# A Nanobody Against a Copper-Responsive Regulator

The target was the Cu(I)-responsive transcriptional regulator from Neisseriaceae.

Target sequence: MNISEIAKRSGLSSKMIRDYEKIGLIPAVGRSESGYRQYQEKDLDTLMFIKHARDVDFSLAQIQILLNLKNNPQRTSAQVKQLVGEHIAVLQEKITRLQSMIHTLQSWHDCCQGNDNPECAIIEQLSETQVNPARQG

Starting nanobody: QLQLQESGPGLVKPSETLSLTCTVSGGSIDDEDSFWGWIRQPPGKGLEWIGHILSSTFRYYEPSLENRVTISVDTSKNQFSLKLSSVTAADTAVYYCARESIGRSEDHRGQGTLVTVSS

Predicted starting complex, target first:
């Protein structure tokens, strides 16, 4: 199939597919006698593999590891499970950090009166590490 | 902001090894989503891709050059290098180091350095 057809079937832009080939995430594809790139069903399979891995936020370096495992008949499912487990831990840590940020913002929000006066705990916290509760503004 | 700067000898004798270094500032070469590499432009010709690295771990080379090219990484200095062995006059070119992007982002490259292969 040509570049337009595999782009349509994969949902990836023609530029992205060419970039993946250029950088080596997919192997160099064969060419027709006219010199145009010819893609096989295995190339579509590889592109969909990459797309699905990007959808769950794997880095390109992690995707290269996953592709190496996919193509290695000596792989174990334990190797793949370990890589995914490490990635889950990274994602869970991001969730924990976001939750901590929300908790901090909720605390500041709850302390701000939200009235017509200029006094605001949110502004004080963003300005300094300490809030002076005796201050009247 | 990201800056790439090539350095190395501008003149190399035939059969010797061409050696260049790229110094990167404003970004990390150990980034897991960036490719750091070398391209060249021979006189009167278009740009030719030489090779690149991903995350200082994976190396990819142009197949016709693969037997002569080594790209090395020094993450502590935020530098990567090119060695091209057994050079001939055909290897005379302006050499650029570059960060290559996936998708619609433009590639970032250095100003280039002329390397002449001559006796």
């Amino acid at each position: 199939m040509n570049i337009s057809e595999i782009a349509k079937r994969s949902g990836l832009s023609s530029k992205m597919i060419r970039d993946y080939e250029k950088i080596g995430l997919i192997p160099a594809v064969g060419r027709s006698e006219s010199g145009y790139r010819q893609y096989q069903e295995k190339d579509l399979d590889t592109l969909m593999f990459i797309k699905h891995a990007r959808d769950v936020d794997f880095s390109l370096a992690q995707i290269q590891i996953l592709l190496n495992l996919k193509n290695n008949p000596q792989r174990t499912s334990a190797q793949v499970k370990q890589l995914v487990g490490e990635h889950i831990a990274v994602l869970q840590e991001k969730i924990t950090r976001l939750q901590s940020m929300i908790h901090t913002l909720q605390s500041w929000h709850d302390c701000c009166q939200g009235n017509d006066n200029p006094e605001c705990a949110i502004i004080e916290q963003l300005s300094e590490t300490q809030v002076n509760p005796a201050r009247q503004g | 902001q990201l800056q790439l700067q090539e350095s190395g000898p501008g003149l190399v004798k035939p059969s010797e090894t061409l050696s260049l270094t790229c110094t990167v500032s404003g970004g990390s070469i150990d980034d897991e989503d960036s490719f750091w590499g070398w391209i060249r432009q021979p006189p009167g010709k278009g740009l030719e891709w030489i090779g690149h690295i991903l995350s200082s771990t994976f190396r990819y080379y142009e197949p016709s050059l693969e037997n002569r090219v080594t790209i090395s990484v020094d993450t502590s200095k935020n530098q990567f290098s090119l060695k091209l062995s057994s050079v001939t006059a055909a290897d005379t070119a302006v050499y650029y180091c570059a960060r290559e992007s996936i998708g619609r982002s433009e590639d970032h490259r250095g100003q280039g350095t002329l390397v002449t292969v001559s006796s």

All structures and binding effects described here were predicted by computation, and none was measured in a laboratory.

## The three loops around target I23 and L60

Trial 1 combined D33S, F35W, S55G and G103E. In the binder's CDR1 loop, D33 formed a salt bridge with target R54, and F35 rested against target I23 and L60. S55 in CDR2 grazed target A61, while the backbone of G103 in CDR3 hydrogen-bonded to target K15 and D19. Assessed against the target, the variant showed a predicted loss in affinity, leaving the starting design as the running best. It could not be placed reliably. Removing the aspartate's charge or crowding the interface may have contributed.

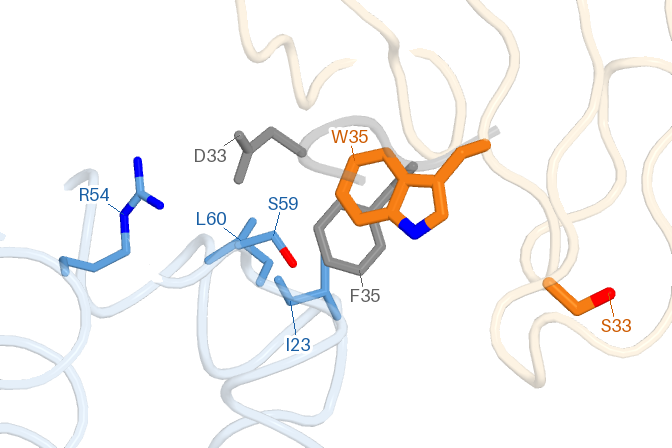
F35W and D33S beside target I23, R54 and L60, with old side chains gray, new ones orange and target residues blue. Only one of the repeated predictions is pictured each time, with dashes for its possible hydrogen bonds; a bond that most other predictions lack is treated as absent in the text.

Trial 2 made L54V and S55D, shortening a leucine that touched target L60 and A61 and adding a charge at the edge of A61. With these mutations, the binder's modelled hold loosened, and they were set aside. No dependable structure emerged to show which was responsible.

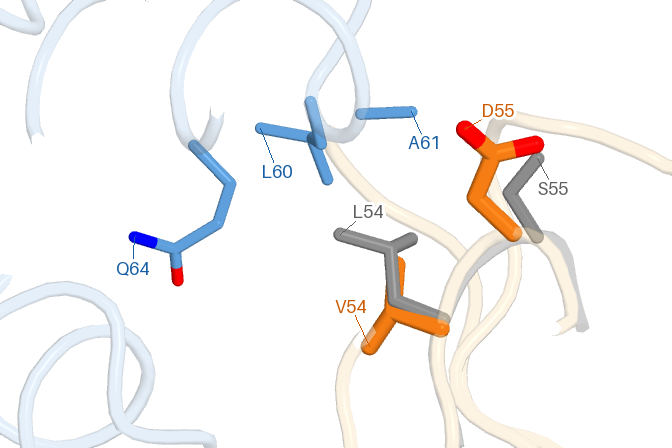
L54V and S55D, overlaid on the earlier pose near target L60, A61 and Q64.

Trial 3 joined L54V to D33R, S55R and I102R. Besides the positions facing target R54, L60 and A61, this altered binder I102, which lay against target D19, Y20 and I23. Predicted engagement fell relative to the running best, which was retained. The variant's orientation was uncertain, but an arginine at binder position 33 would plausibly repel target R54.

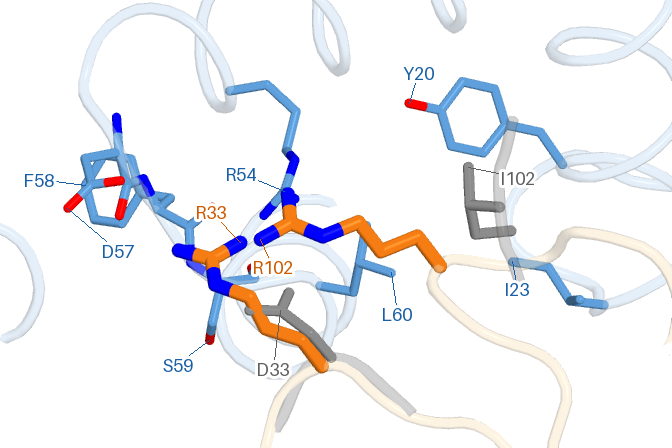
I102R and D33R, overlaid on the earlier pose near target Y20, I23, R54 and D57.

Trial 4 paired F58M with R104E. The ring of binder F58 covered target A61, Q64 and I65, whereas R104 only brushed target K15. Incorporating the pair was predicted to reduce affinity, so it was dropped. Without a trustworthy pose, the loss went unexplained.

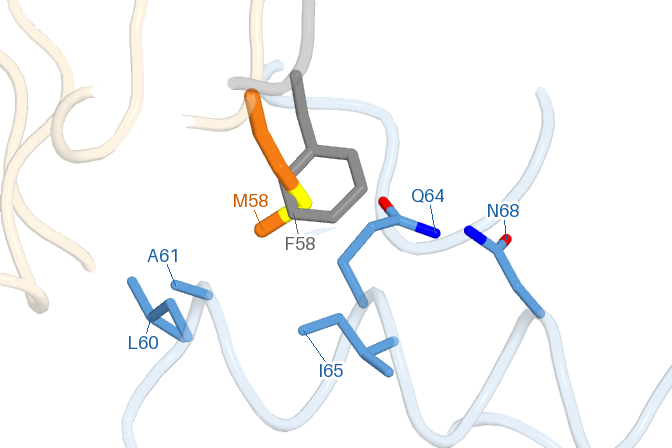
Binder F58M beside target L60, A61, Q64 and I65.

Trial 5 introduced E32R and F35Y. Binder E32 hydrogen-bonded to target S59 and, backbone to backbone, to target L60 and A61; F35 sat on target I23 and L60. The variant registered a computed loss in affinity and was discarded. Its contacts could not be established, although tyrosine's added hydroxyl may have been awkward beside these nonpolar side chains.

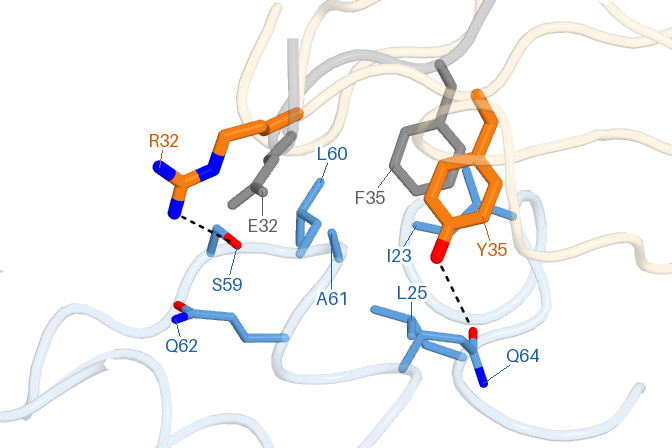
E32R and F35Y near target I23, S59, L60 and A61.

Trial 6 tested D33S and I102F, replacing the acidic partner of target R54 and the isoleucine beside target D19, Y20 and I23. With both in place, the predicted grip weakened, and the starting design stood. No clear binding mode was found. Serine cannot supply a salt bridge, and a rigid ring may not have fitted the isoleucine's space.

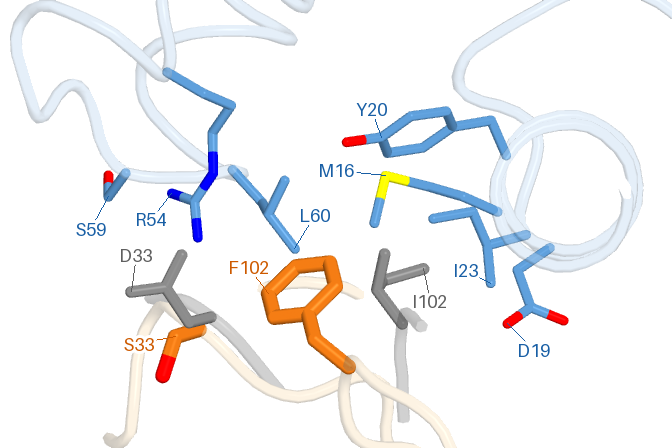
I102F and D33S, overlaid on the earlier pose near target D19, Y20, I23 and R54.

Trial 7 combined F35Y, L54I, F58E and R104K. The first three original residues covered a largely nonpolar surface including target I23, L60, A61 and I65, while R104 skirted target K15. Modelled engagement was reduced relative to the running best, and none of the mutations was kept. The geometry remained unresolved, but placing glutamate against a water-avoiding surface was a plausible cost.

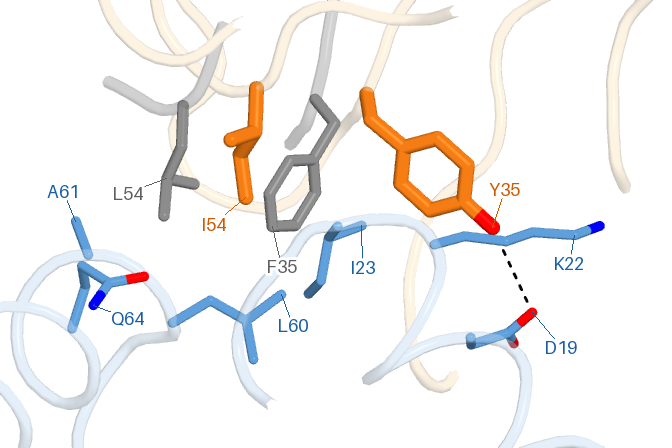
F35Y and L54I near target K22, I23, L60 and A61.

## The charged edges at target D57 and K15

Trial 8 made E32R, F35I, S55D and S105D. Binder E32 bonded to the target's S59–A61 stretch, F35 leaned on target I23 and L60, S55 hardly reached target A61, and S105 had no lasting partner. Incorporating these mutations was predicted to boost affinity, and the variant became the running best.

R32 formed a salt bridge with target D57 and bonded to its backbone, despite the nearby positive charges of target R54 and K94. D105 paired with target K15, I35 kept contact with target I23, and D55 settled against target A61. Binder D33 and I102 lost their packing with target S59 and Y20, respectively. The new charge pairs and a smaller residue at position 35 may together have outweighed those losses. E32R and S55D had both appeared in losing variants, showing why a combination's result cannot be assigned to each member.

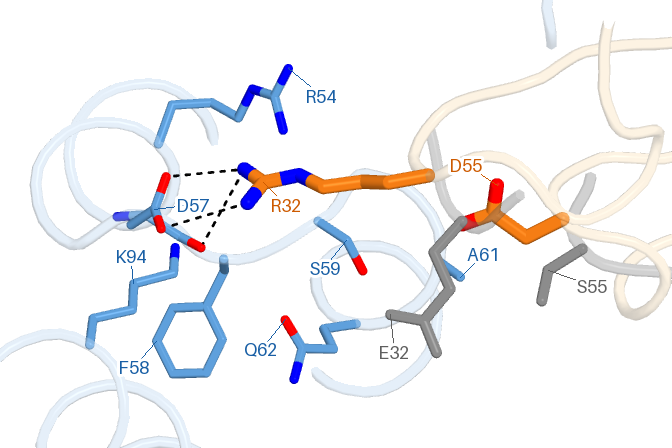
E32R and S55D among target R54, D57, S59, A61 and K94.

Trial 9 added I29V and R104E. Binder I29 made no persistent target contact, and the backbone of R104 by then hydrogen-bonded to target K15. The variant showed a predicted gain in affinity, and both mutations were carried forward. V29 still lacked a partner and E104 only grazed K15, so direct contacts did not explain the gain. A negative charge near that lysine may have been more favorable than a positive one.

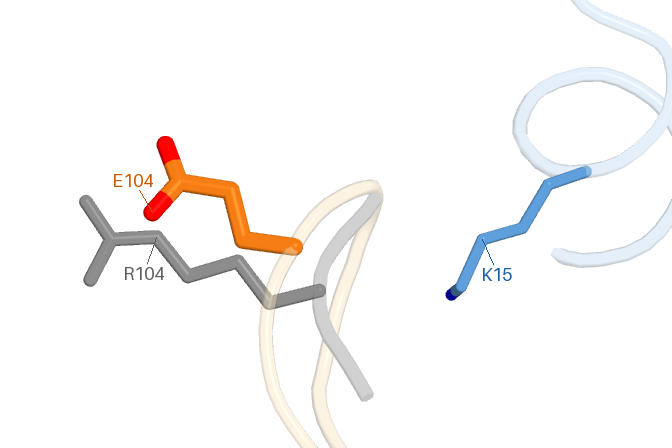
R104E beside target K15.

## CDR2 and the surface between target K22 and Q64

Trial 10 introduced H52L and L54E. Binder H52 touched target I23 and hydrogen-bonded to its backbone, while L54 lay against target L60. With this pair, the modelled hold loosened greatly, and the running best stayed unchanged. No reliable arrangement was obtained. Leucine lacks histidine's polar groups, and glutamate would probably be costly to bury beside the target's leucine.

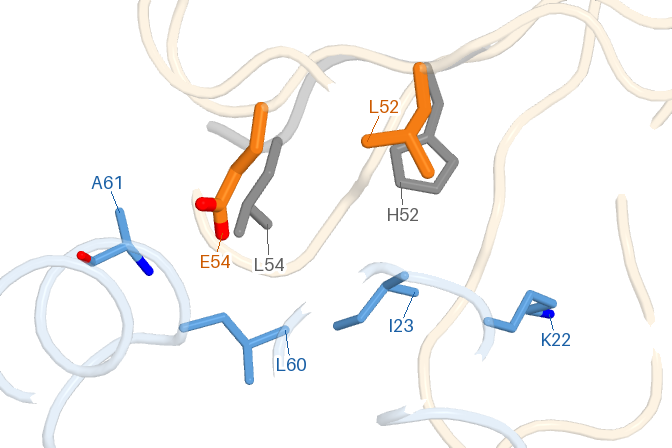
L54E and H52L, overlaid on the earlier pose near target I23, L60 and A61.

Trial 11 paired D55I with E100W. Binder D55 rested on target A61 and bonded to its backbone, whereas E100 now had only glancing contact with target K22. Predicted engagement dropped far below that of the running best, and the pair was rejected. The pose was uncertain, but isoleucine's side chain cannot accept a hydrogen bond, and tryptophan offered bulk without a countercharge for the lysine.

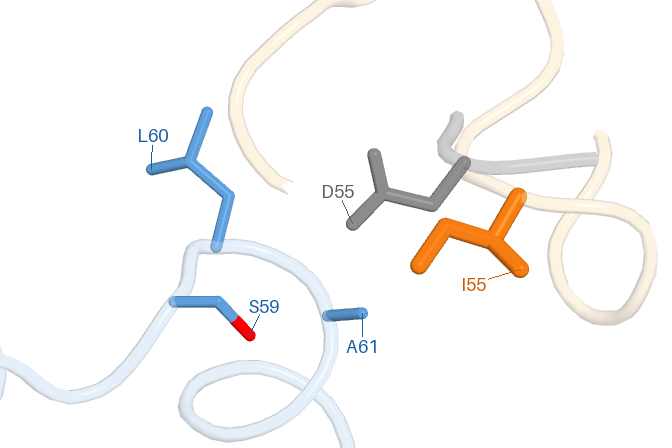
D55I beside target S59, L60 and A61.

Trial 12 made F58T and Y60M. Binder F58 spanned target A61, Q64 and I65, and Y60 touched target G24 while hydrogen-bonding to Q64. Incorporating both was predicted to reduce affinity sharply, so neither was retained. In the absence of a credible pose, one possibility was that threonine was too short and polar to cover the ring's former patch.

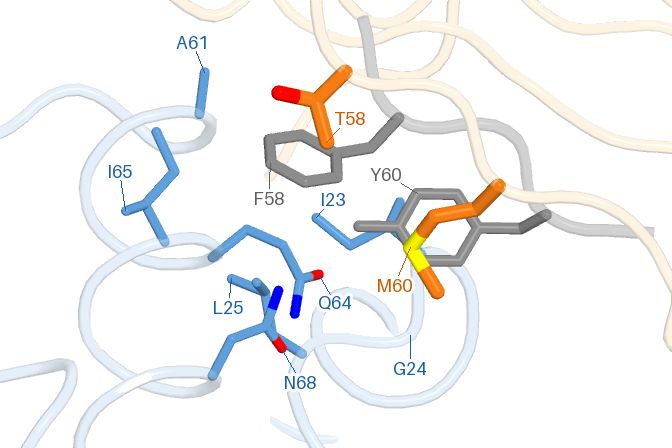
Y60M and F58T near target G24, A61, Q64 and I65.

Trial 13 combined R32E, D33Y, F58I and Y60H. Binder R32 and D33 formed salt bridges with target D57 and R54, respectively, while binder F58 and Y60 both met target Q64. The variant showed a large computed loss in affinity and was abandoned. Its placement was unclear; giving up the CDR1 charge pairs was a likely cost, though inseparable from the CDR2 changes.

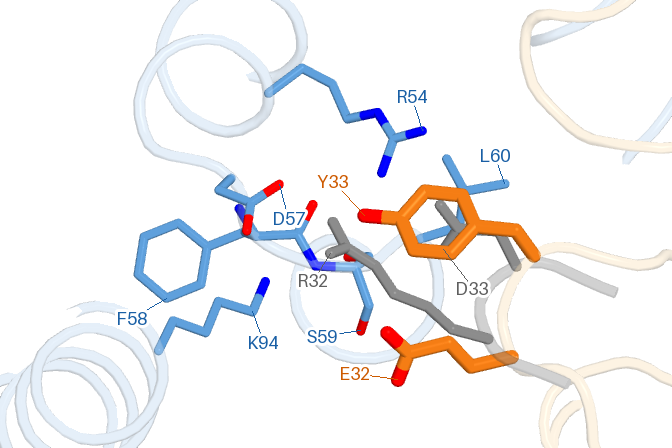
R32E and D33Y, overlaid on the earlier pose near target R54, D57 and K94.

Trial 14 brought together L54V, F58M, Y60K and E100D. Binder L54 touched target L60, binder F58 covered target A61, Q64 and I65, Y60 met target G24 and Q64, and E100 brushed target K22. With these mutations, the predicted hold tightened, giving a new running best.

V54 now touched target I23, and M58 reached across target I23, L25, L60, A61 and Q64. Binder K60 bonded to the backbone of target K22, while D100 formed salt bridges with target K15 and K22, although the target's acidic D19 lay close. Binder I35 and H52 gained packing against K22, and D55 bonded to target S59. In exchange, D33 lost contact with target L60, and H52 lost its bond to the backbone of target I23.

These changes suggested that the binder had resettled, perhaps helped by flexible methionine and better charge pairing. L54V and F58M had earlier belonged to losing variants, so their value may have depended on their neighbors.

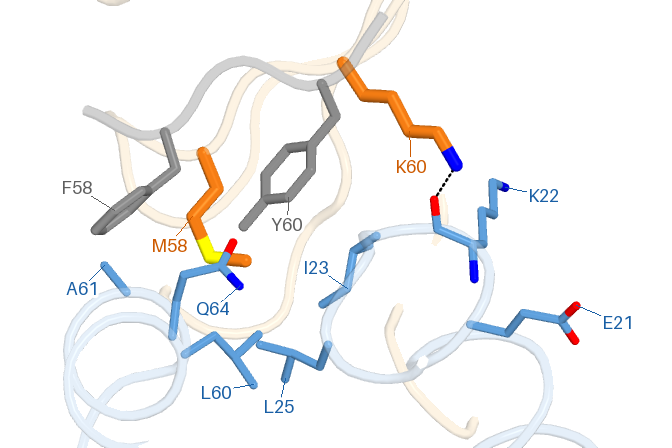
F58M and Y60K among target K22, I23, L25, L60 and Q64.

## CDR3 along the helix bearing target D19

Trial 15 tested I35F, S101E, I102F and G103E. Binder I35 touched target K22 and I23, and I102 nestled against target D19, I23 and L60. The backbones of S101 and G103 bonded to target K15 and D19, respectively. Predicted engagement was greatly reduced relative to the running best, which was kept. No convincing pose emerged, but the rings may have crowded target I23, and the glutamates may have repelled D19.

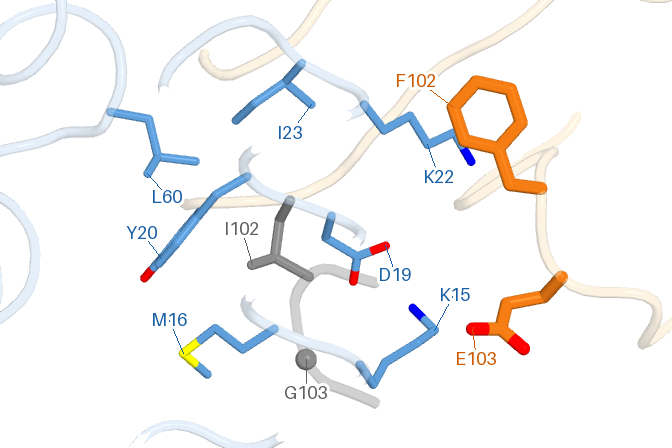
I102F and G103E, overlaid on the earlier pose near target K15, D19, I23 and L60.

## The interface as a whole

The best design overall came from trial 14 and included the mutations of trials 8 and 9. Its predicted binding was far better than that of the start, with moderate confidence in the modelled interface.

Final nanobody: QLQLQESGPGLVKPSETLSLTCTVSGGSVDDRDSIWGWIRQPPGKGLEWIGHIVDSTMRKYEPSLENRVTISVDTSKNQFSLKLSSVTAADTAVYYCARDSIGEDEDHRGQGTLVTVSS

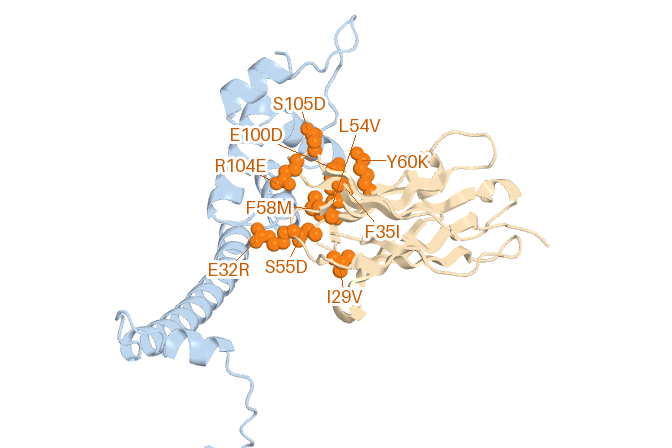
The final complex, with the target pale blue, the binder pale orange and side chains that differ from the start as orange spheres.

The predictions favored a nonpolar center of modest bulk: binder I35, V54, M58 and I102 gathered around target I23, with the last two also reaching target L60. Complementary charges flanked it, with R32 and D33 facing target D57 and R54, and an acidic CDR3, notably D100, facing target K15 and K22. Polar residues completed the fit, with D55 bonding along target S59–A61, and binder H52 and K60 meeting target K22.

Because mutations always came in groups, the preferences at single positions remained inferences. The predictions disfavored combinations that removed binder D33, introduced aromatic rings at 35, 100 or 102, or placed glutamate at 54, 58 or 103.